Substitutions in a nanobody designed against a sensory transduction regulator

The target is a sensory transduction regulator from Gammaproteobacteria.

Target sequence: MDIKLQTNLEDPKLEFLNIEKYSDESGFGSTIHVISNGFTAMVLVTFEIGPMREFINQLKACNLRLAGSATLKPLWENWFIAFTINGTGQLAVNGKLHSAGQELSFNFMTDQTCLNTLIDNFETWQK

Starting nanobody, numbered sequentially along the chain: DVQLQASGGGSVQAGGSLRLSCVASQNISLFQNLGWYRQVPGSQRERVALIGETNIKYAGSVEGRFTISRDNAKNSIYLQMNNLKPEDSAVYYCRAAGLKAYWGQGTQVTVSS

Folding the sequences together gives this model.
Amino acid sequence: MDIKLQTNLEDPKLEFLNIEKYSDESGFGSTIHVISNGFTAMVLVTFEIGPMREFINQLKACNLRLAGSATLKPLWENWFIAFTINGTGQLAVNGKLHSAGQELSFNFMTDQTCLNTLIDNFETWQK
Amino acid sequence: DVQLQASGGGSVQAGGSLRLSCVASQNISLFQNLGWYRQVPGSQRERVALIGETNIKYAGSVEGRFTISRDNAKNSIYLQMNNLKPEDSAVYYCRAAGLKAYWGQGTQVTVSS
Repeated sequence: MDIKLQTNLEDPKLEFLNIEKYSDESGFGSTIHVISNGFTAMVLVTFEIGPMREFINQLKACNLRLAGSATLKPLWENWFIAFTINGTGQLAVNGKLHSAGQELSFNFMTDQTCLNTLIDNFETWQK
Repeated sequence: DVQLQASGGGSVQAGGSLRLSCVASQNISLFQNLGWYRQVPGSQRERVALIGETNIKYAGSVEGRFTISRDNAKNSIYLQMNNLKPEDSAVYYCRAAGLKAYWGQGTQVTVSS
């Protein structure tokens, strides 16, 4: 299943492609696709159930309060993606990805209304 | 499909050392999370050490005594276990995770007092 942050643009783009739960139920594998200010990464990542649950809960809290941040950070790998609602009602997205000894740190701004769809997609996928 | 073959277990007295090896049937650079787990009968399988592209992490009970490493050219990961204690006795499993997760069949480590 794919989960896409709906910016309605080709840049910026953030997508969690081919999310699958492991058969041992320990976590998830996915390919993250990001486009930010002309930089592009397509990176295979893994993360655990606890970090995913915490991230979804943080997203919901941010959406309810229209403030705060939510971070998807795995327990073992060193990548992350963070979402922050700023004082102007925008959603800031920043993260760090690694592949083959290379690193991309990215950030972009989008509309905070993207959170509703993102939360719905993660909740639907979990079910 | 990926096969993992763990080896290097055995019996040793407390204070001794063992080196575990795990050979993958595919290129280990395809996996973002490689590691060693252990299980004592009747208990849950517990994490011992993980190695990713940019980071290494250990369980608190083994930190400073165990060292995980990888050799991409040999499609292998290793666990050097020093200053072994009786409580380190377990079946040790290697695991490789990317889009899917795969387990080795395990190798027995027995540490006697």

All structures and effects on binding described here are computational predictions, not measurements.

(1) With E53->M + Y58->I + G98->T in the nanobody, predicted affinity falls. The mutant has no reliable pose. In the parent, E53 of CDR2 hydrogen-bonds to the target backbone at A100 and G101, which methionine's side chain could not do. G98 of CDR3 bonds through its backbone to target Y22, while Y58 makes no lasting contact.

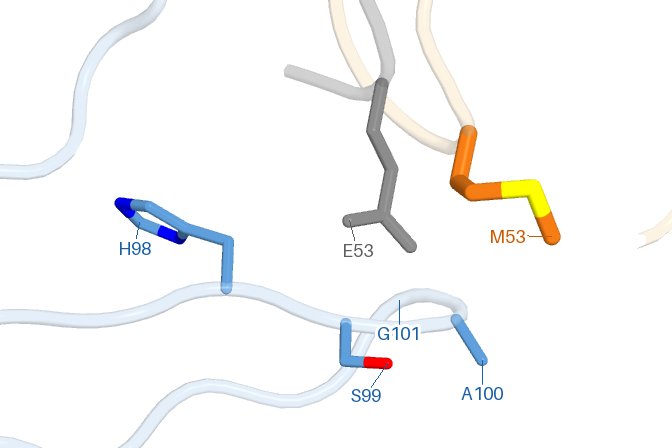
E53->M beside target H98, S99, A100 and G101, with the old side chain gray, the new one orange and target residues blue. The close-ups each come from a single predicted structure, whose polar contacts are dashed; some don't hold up in repeat predictions, and the text doesn't count them.

(2) N55->S + G98->L also lowers predicted affinity. N55, in CDR2, lies against target W76 and hydrogen-bonds to its backbone. Serine may be too short for that bond, and leucine may crowd the approach to target Y22, but the mutant's placement is too uncertain to tell.

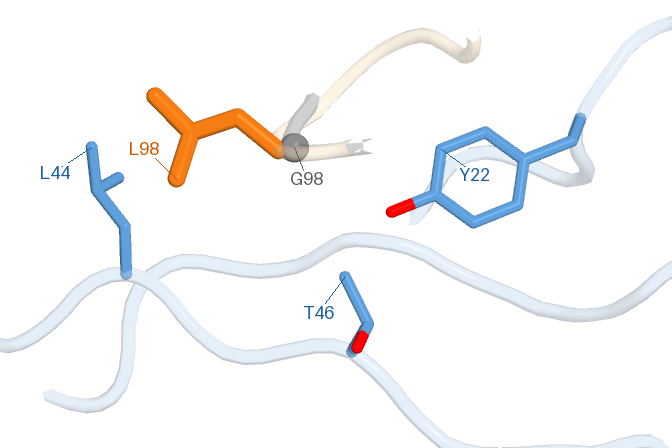
G98->L with target Y22, L44 and T46.

(3) Predicted affinity falls for L50->M + E53->R, again without a dependable pose. The parent's L50, in CDR2, rests on target W76. Methionine keeps it hydrophobic, whereas arginine reverses the charge facing the target's A100–G101 loop, making position 53 the likelier cause.

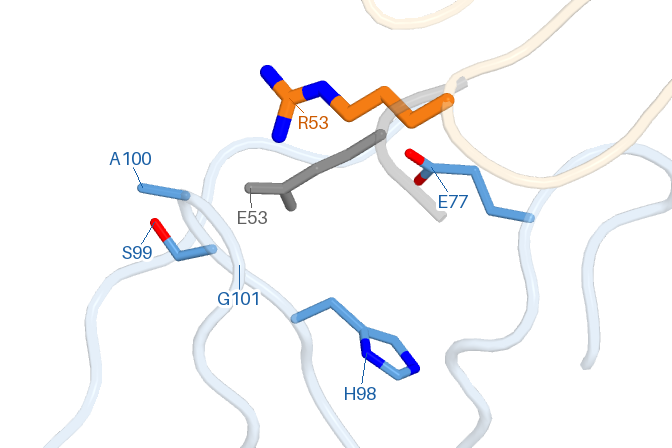
E53->R near target E77 and H98 to G101.

(4) Q32->K + E53->D raises predicted affinity, and this mutant becomes the parent. In CDR1, K32 keeps glutamine's packing and backbone hydrogen bond at target L44, gives up target T46, and reaches the backbone of target H98. The shorter D53 loses glutamate's hydrogen bonds and only grazes target A100. Nanobody L99 gains contact with target S30. The two substitutions' contributions cannot be separated.

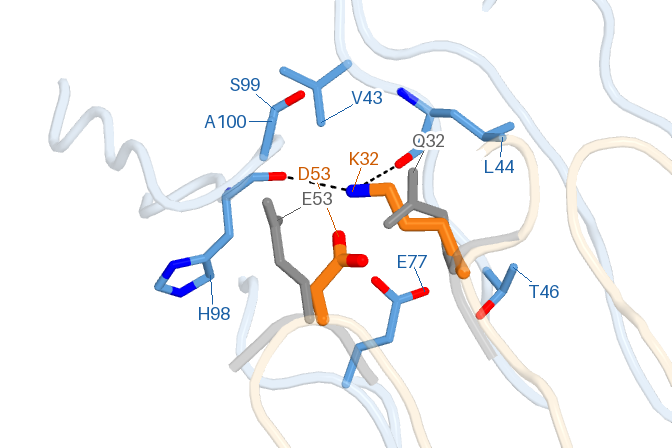
Q32->K + E53->D among target L44, T46, H98, S99 and A100.

(5) K57->R + G98->K + L99->M brings a large fall in predicted affinity. No credible pose emerges. In the parent, K57 of CDR2 touches target W76 and bonds to the backbone of target L75, and L99 of CDR3 covers target S30 and L44. Those two substitutions are chemically mild, so the long, charged replacement for G98 is the more suspect.

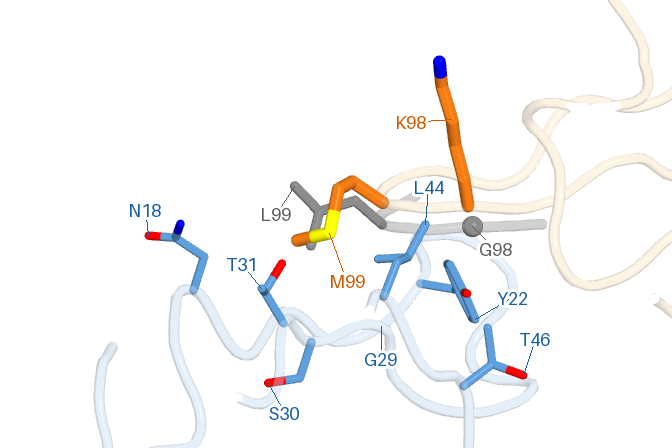
G98->K + L99->M with target Y22, S30 and L44.

(6) For N33->Y + A101->V, predicted affinity falls. CDR1 residue 33 moves from brushing target T46 and W76 to lying against target E77, and V101 in CDR3 adds target D24 to alanine's contact with Y22. Nanobody K32 and D53 also gain contacts. These additions do not explain the decline, although covering acidic groups may carry a desolvation cost.

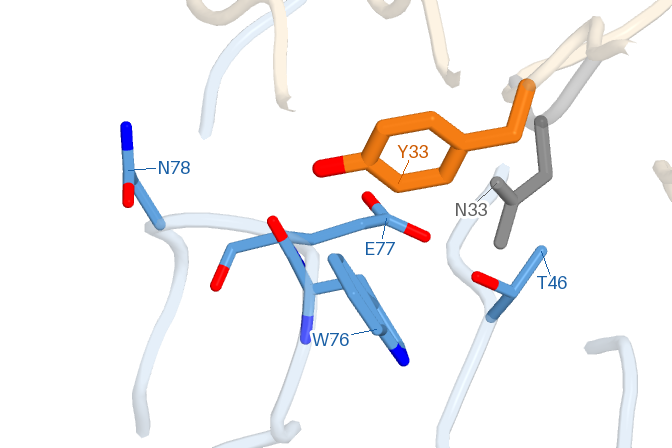
N33->Y with target T46, W76 and E77.

(7) L30->Y + L50->V + R95->K reduces predicted affinity. Residue 30 of CDR1 still only skims target L44, and V50 stays on target W76. In CDR3, K95 keeps the hydrogen bond to target S26 but loses arginine's salt bridge to D24. That loss plausibly outweighs new bonds from nanobody N33 to target T46 and E77, suggesting that positive charge alone cannot replace the guanidinium group.

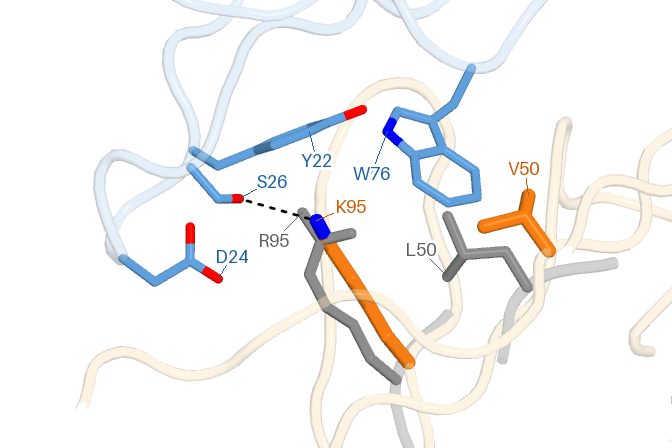
L50->V + R95->K with target D24, S26 and W76.

(8) Predicted affinity falls sharply with D53->W + T54->R. The parent's T54, in CDR2, hydrogen-bonds to target N78 and sits against target H98, while D53 lies near A100. The mutant cannot be placed with confidence, perhaps because two bulky neighbours do not fit beside this target loop.

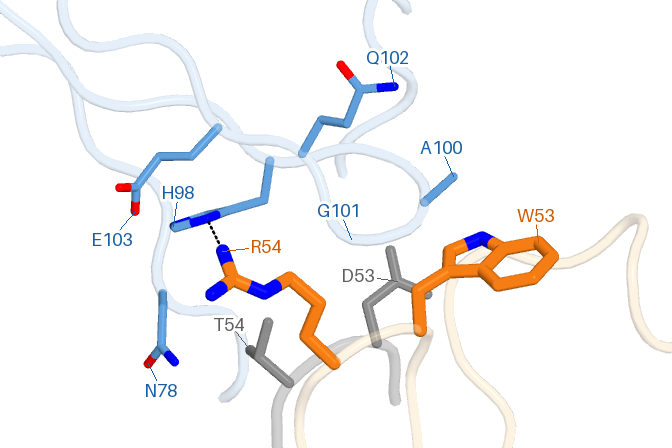
D53->W + T54->R near target N78, H98, A100 and G101.

(9) Under I51->V + N55->T, predicted affinity falls. Position 51 of CDR2 has no steady contact in either form. T55 leans on target N78 but lacks asparagine's hydrogen bond to the target W76 backbone. Nanobody N33 and D53 gain bonds without offsetting the change, which hints that the N55 amide matters.

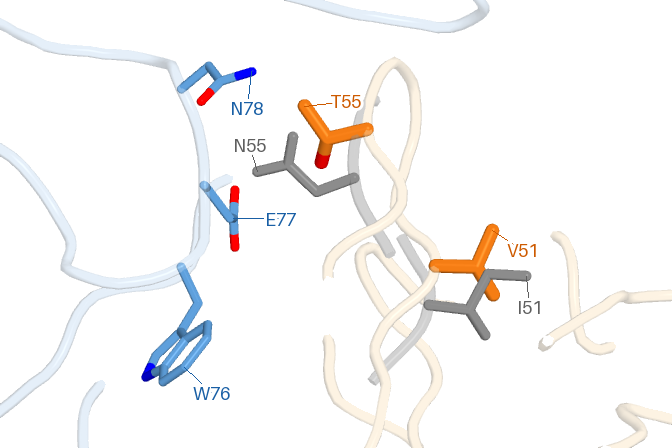
I51->V + N55->T with target W76, E77 and N78.

(10) G98->F + K100->V + A101->S lowers predicted affinity steeply. The parent meets target Y22 through the G98 backbone and the A101 methyl group, with K100 only loosely near target E20 and Y22. The mutant has no trustworthy pose, as with the earlier large residues at 98, though all three substitutions could disturb CDR3.

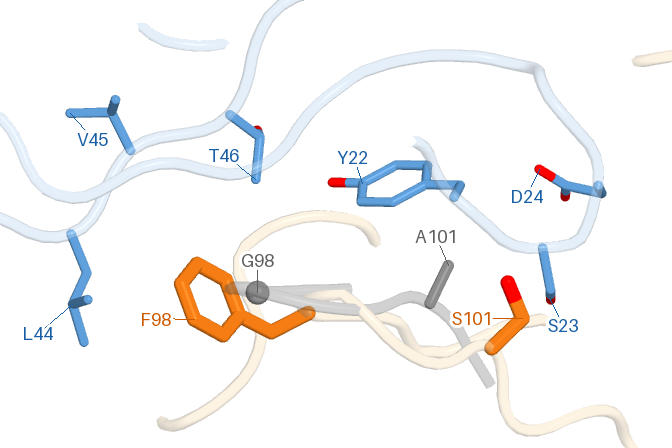
G98->F + A101->S with target Y22, D24 and L44.

(11) With N33->L + T54->D + K57->W, predicted affinity rises, and all three are carried forward. L33 settles on target W76, which asparagine only brushed. W57 keeps lysine's contact with that ring while giving up the bond to the target L75 backbone. D54 stays against target H98 and now hydrogen-bonds to it instead of N78. Hydrophobic cover for the tryptophan and an acidic partner for the histidine may both contribute.

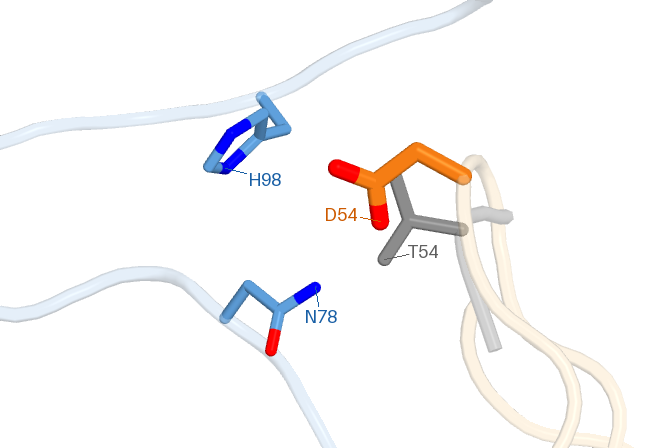
T54->D with target N78 and H98.

(12) D54->Q + A101->F makes predicted affinity fall. Q54 still touches target H98, but the hydrogen bond is gone. F101 spreads from target Y22 onto D24, and nanobody framework residue W103 loses its bond to D24. As with valine, a larger residue at 101 appears to intrude on that aspartate.

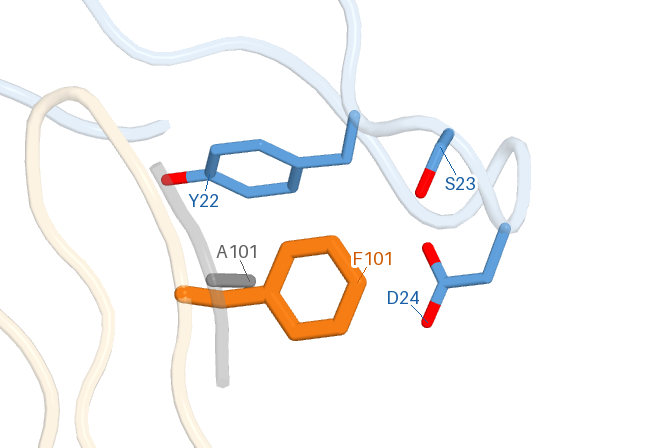
A101->F with target Y22, S23 and D24.

(13) Predicted affinity declines for D53->E + L99->I. The restored glutamate contacts target S99 and bonds to the A100 backbone, engaging more than aspartate does in the parent. I99 keeps target L44 but loses S30. Branching closer to the backbone may stop isoleucine from spanning both, although its effect is not isolated.

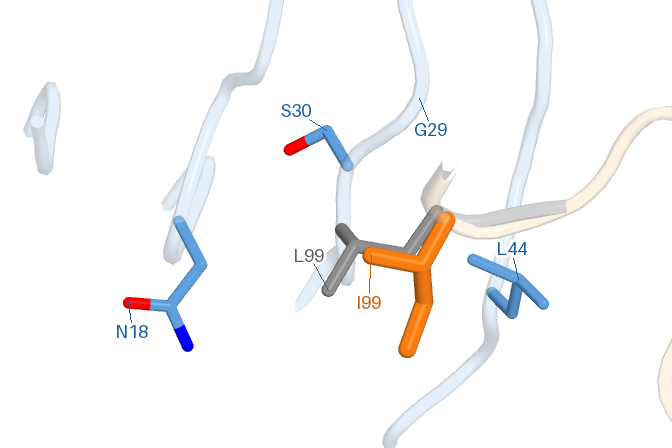
L99->I with target S30 and L44.

(14) L50->Q + G98->S + K100->R lowers predicted affinity. S98 preserves the backbone bond to target Y22 and touches L44, so a small side chain can fit, and R100 forms a salt bridge with target E20. However, Q50 puts a polar group on target W76, nanobody K32 and N55 lose their bonds to the target backbone at H98 and W76, and nanobody D53 approaches the like-charged target E77. These costs presumably exceed the gains.

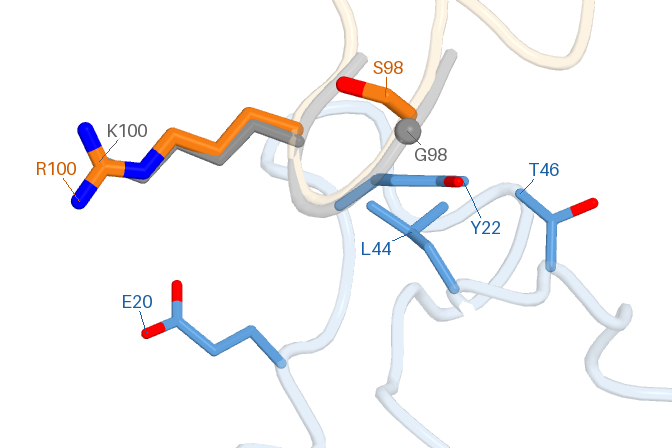
G98->S + K100->R with target E20, Y22 and L44.

(15) A large fall in predicted affinity follows N55->R + A97->G. No reliable pose remains. Arginine replaces the compact amide bonded to the target W76 backbone. Glycine removes the CDR3 methyl group resting on target Y22 and, next to G98, may leave the loop too flexible.

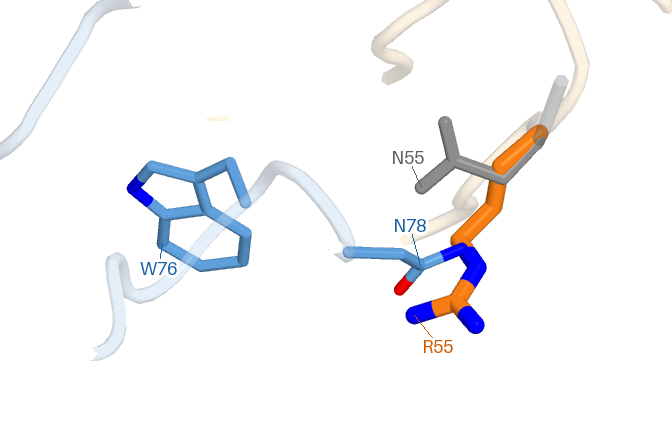
N55->R, laid onto the parent's pose, with target W76 and N78.

(16) With R95->F + A97->P + L99->G, predicted affinity falls heavily. The mutant's pose is unresolved, but it lacks the arginine that engages target D24 and S26 and the leucine that covers target S30 and L44. Proline may also distort the backbone beside target Y22.

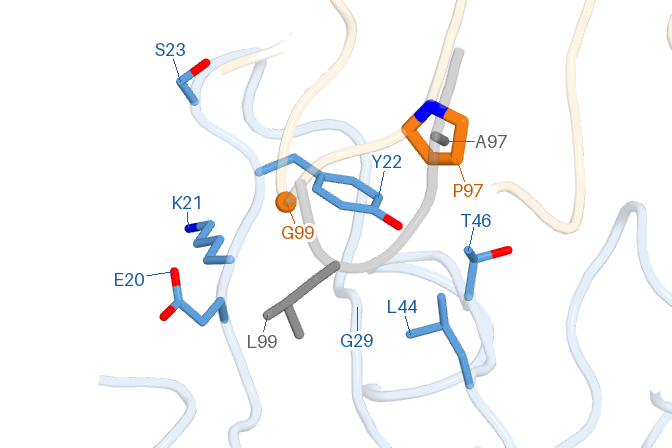
A97->P + L99->G, laid onto the parent's pose, with target Y22, G29 and L44.

(17) L33->Y + D54->E decreases predicted affinity. Y33 keeps target W76 and adds T46, but the longer E54 leaves target H98 for G101, bonding to its backbone. Nanobody K32 gains contact with target T46 and E77, while A97 slips off Y22. The larger side chains seem to shift the interface, and retaining the charge at 54 does not preserve the histidine contact.

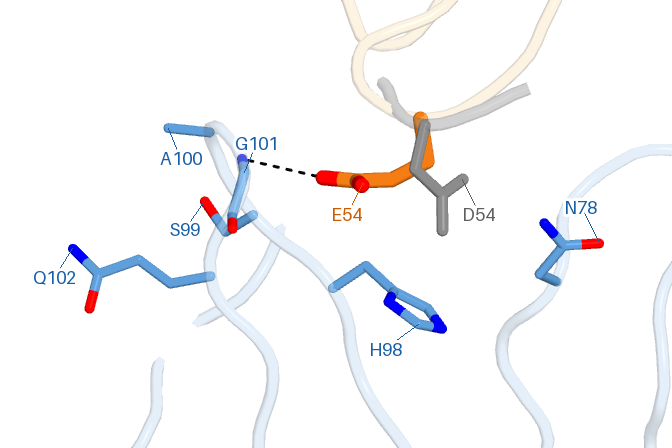
D54->E with target N78, H98 and G101.

(18) Predicted affinity rises with I28->L + K32->A, and both are retained. CDR1 residue 28 has no lasting target contact before or after. A32 gives up lysine's bonds to the target backbone at L44 and H98 and sits against L44 and V45. Nanobody D53 now meets target H98 and S99, bonding to the S99 backbone. Removing the long side chain may let CDR2 seat more closely, though an indirect effect of L28 is possible.

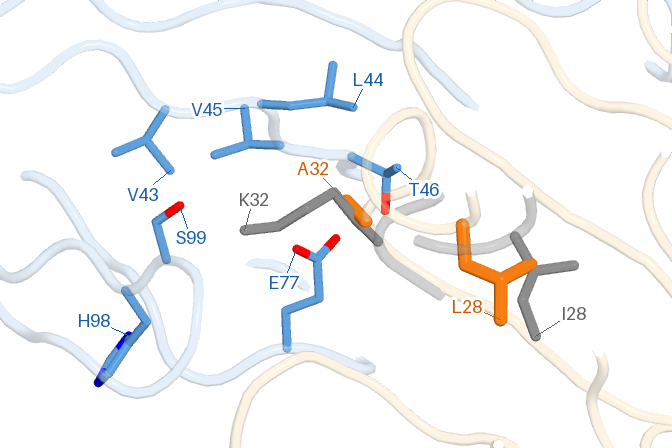
I28->L + K32->A with target L44, V45, H98 and S99.

Mutant 18 is the best design overall, differing from the start by I28->L + Q32->A + N33->L + E53->D + T54->D + K57->W. Its predicted affinity is far higher than that of the starting nanobody, and its modelled interface is moderately confident.

Final nanobody: DVQLQASGGGSVQAGGSLRLSCVASQNLSLFALLGWYRQVPGSQRERVALIGDDNIWYAGSVEGRFTISRDNAKNSIYLQMNNLKPEDSAVYYCRAAGLKAYWGQGTQVTVSS

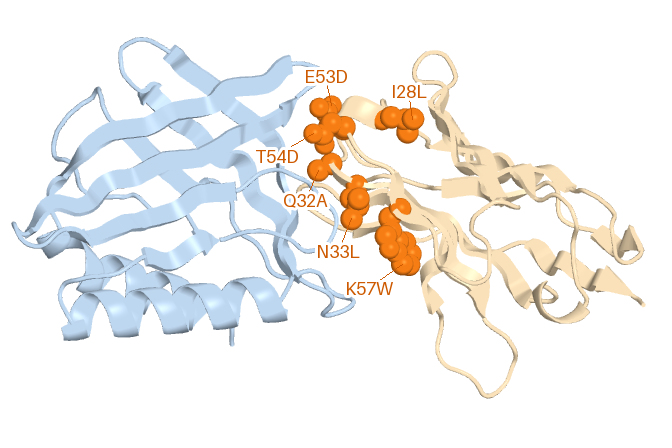
The final complex, with the target pale blue, the nanobody pale orange and side chains that differ from the start as orange spheres.

The predictions favor hydrophobic cover around target W76, supplied by nanobody L33, L50 and W57 together with framework R47, and an asparagine at 55 to bond to the W76 backbone. Beside these, they favor short acidic side chains: nanobody D53 for the target backbone from S99 to G101, and D54 for target N78 and H98. A small alanine at nanobody position 32 suits target L44 and V45.

In CDR3 the predictions favor the starting residues. Nanobody R95 engages target D24 and S26, supported by the framework W103 bond to D24. A97, G98 and A101 fit closely against target Y22, and L99 spans target S30 and L44.

Because every substitution is tested alongside others, the cautions are inferences. The predictions argue against bulky residues at nanobody positions 53 to 55, 98 and 101, tyrosine at 33, and any loss of the R95 salt bridge. Extra contacts often accompany lower predicted affinity, so a new one appears worthwhile only if it leaves the existing ones in place.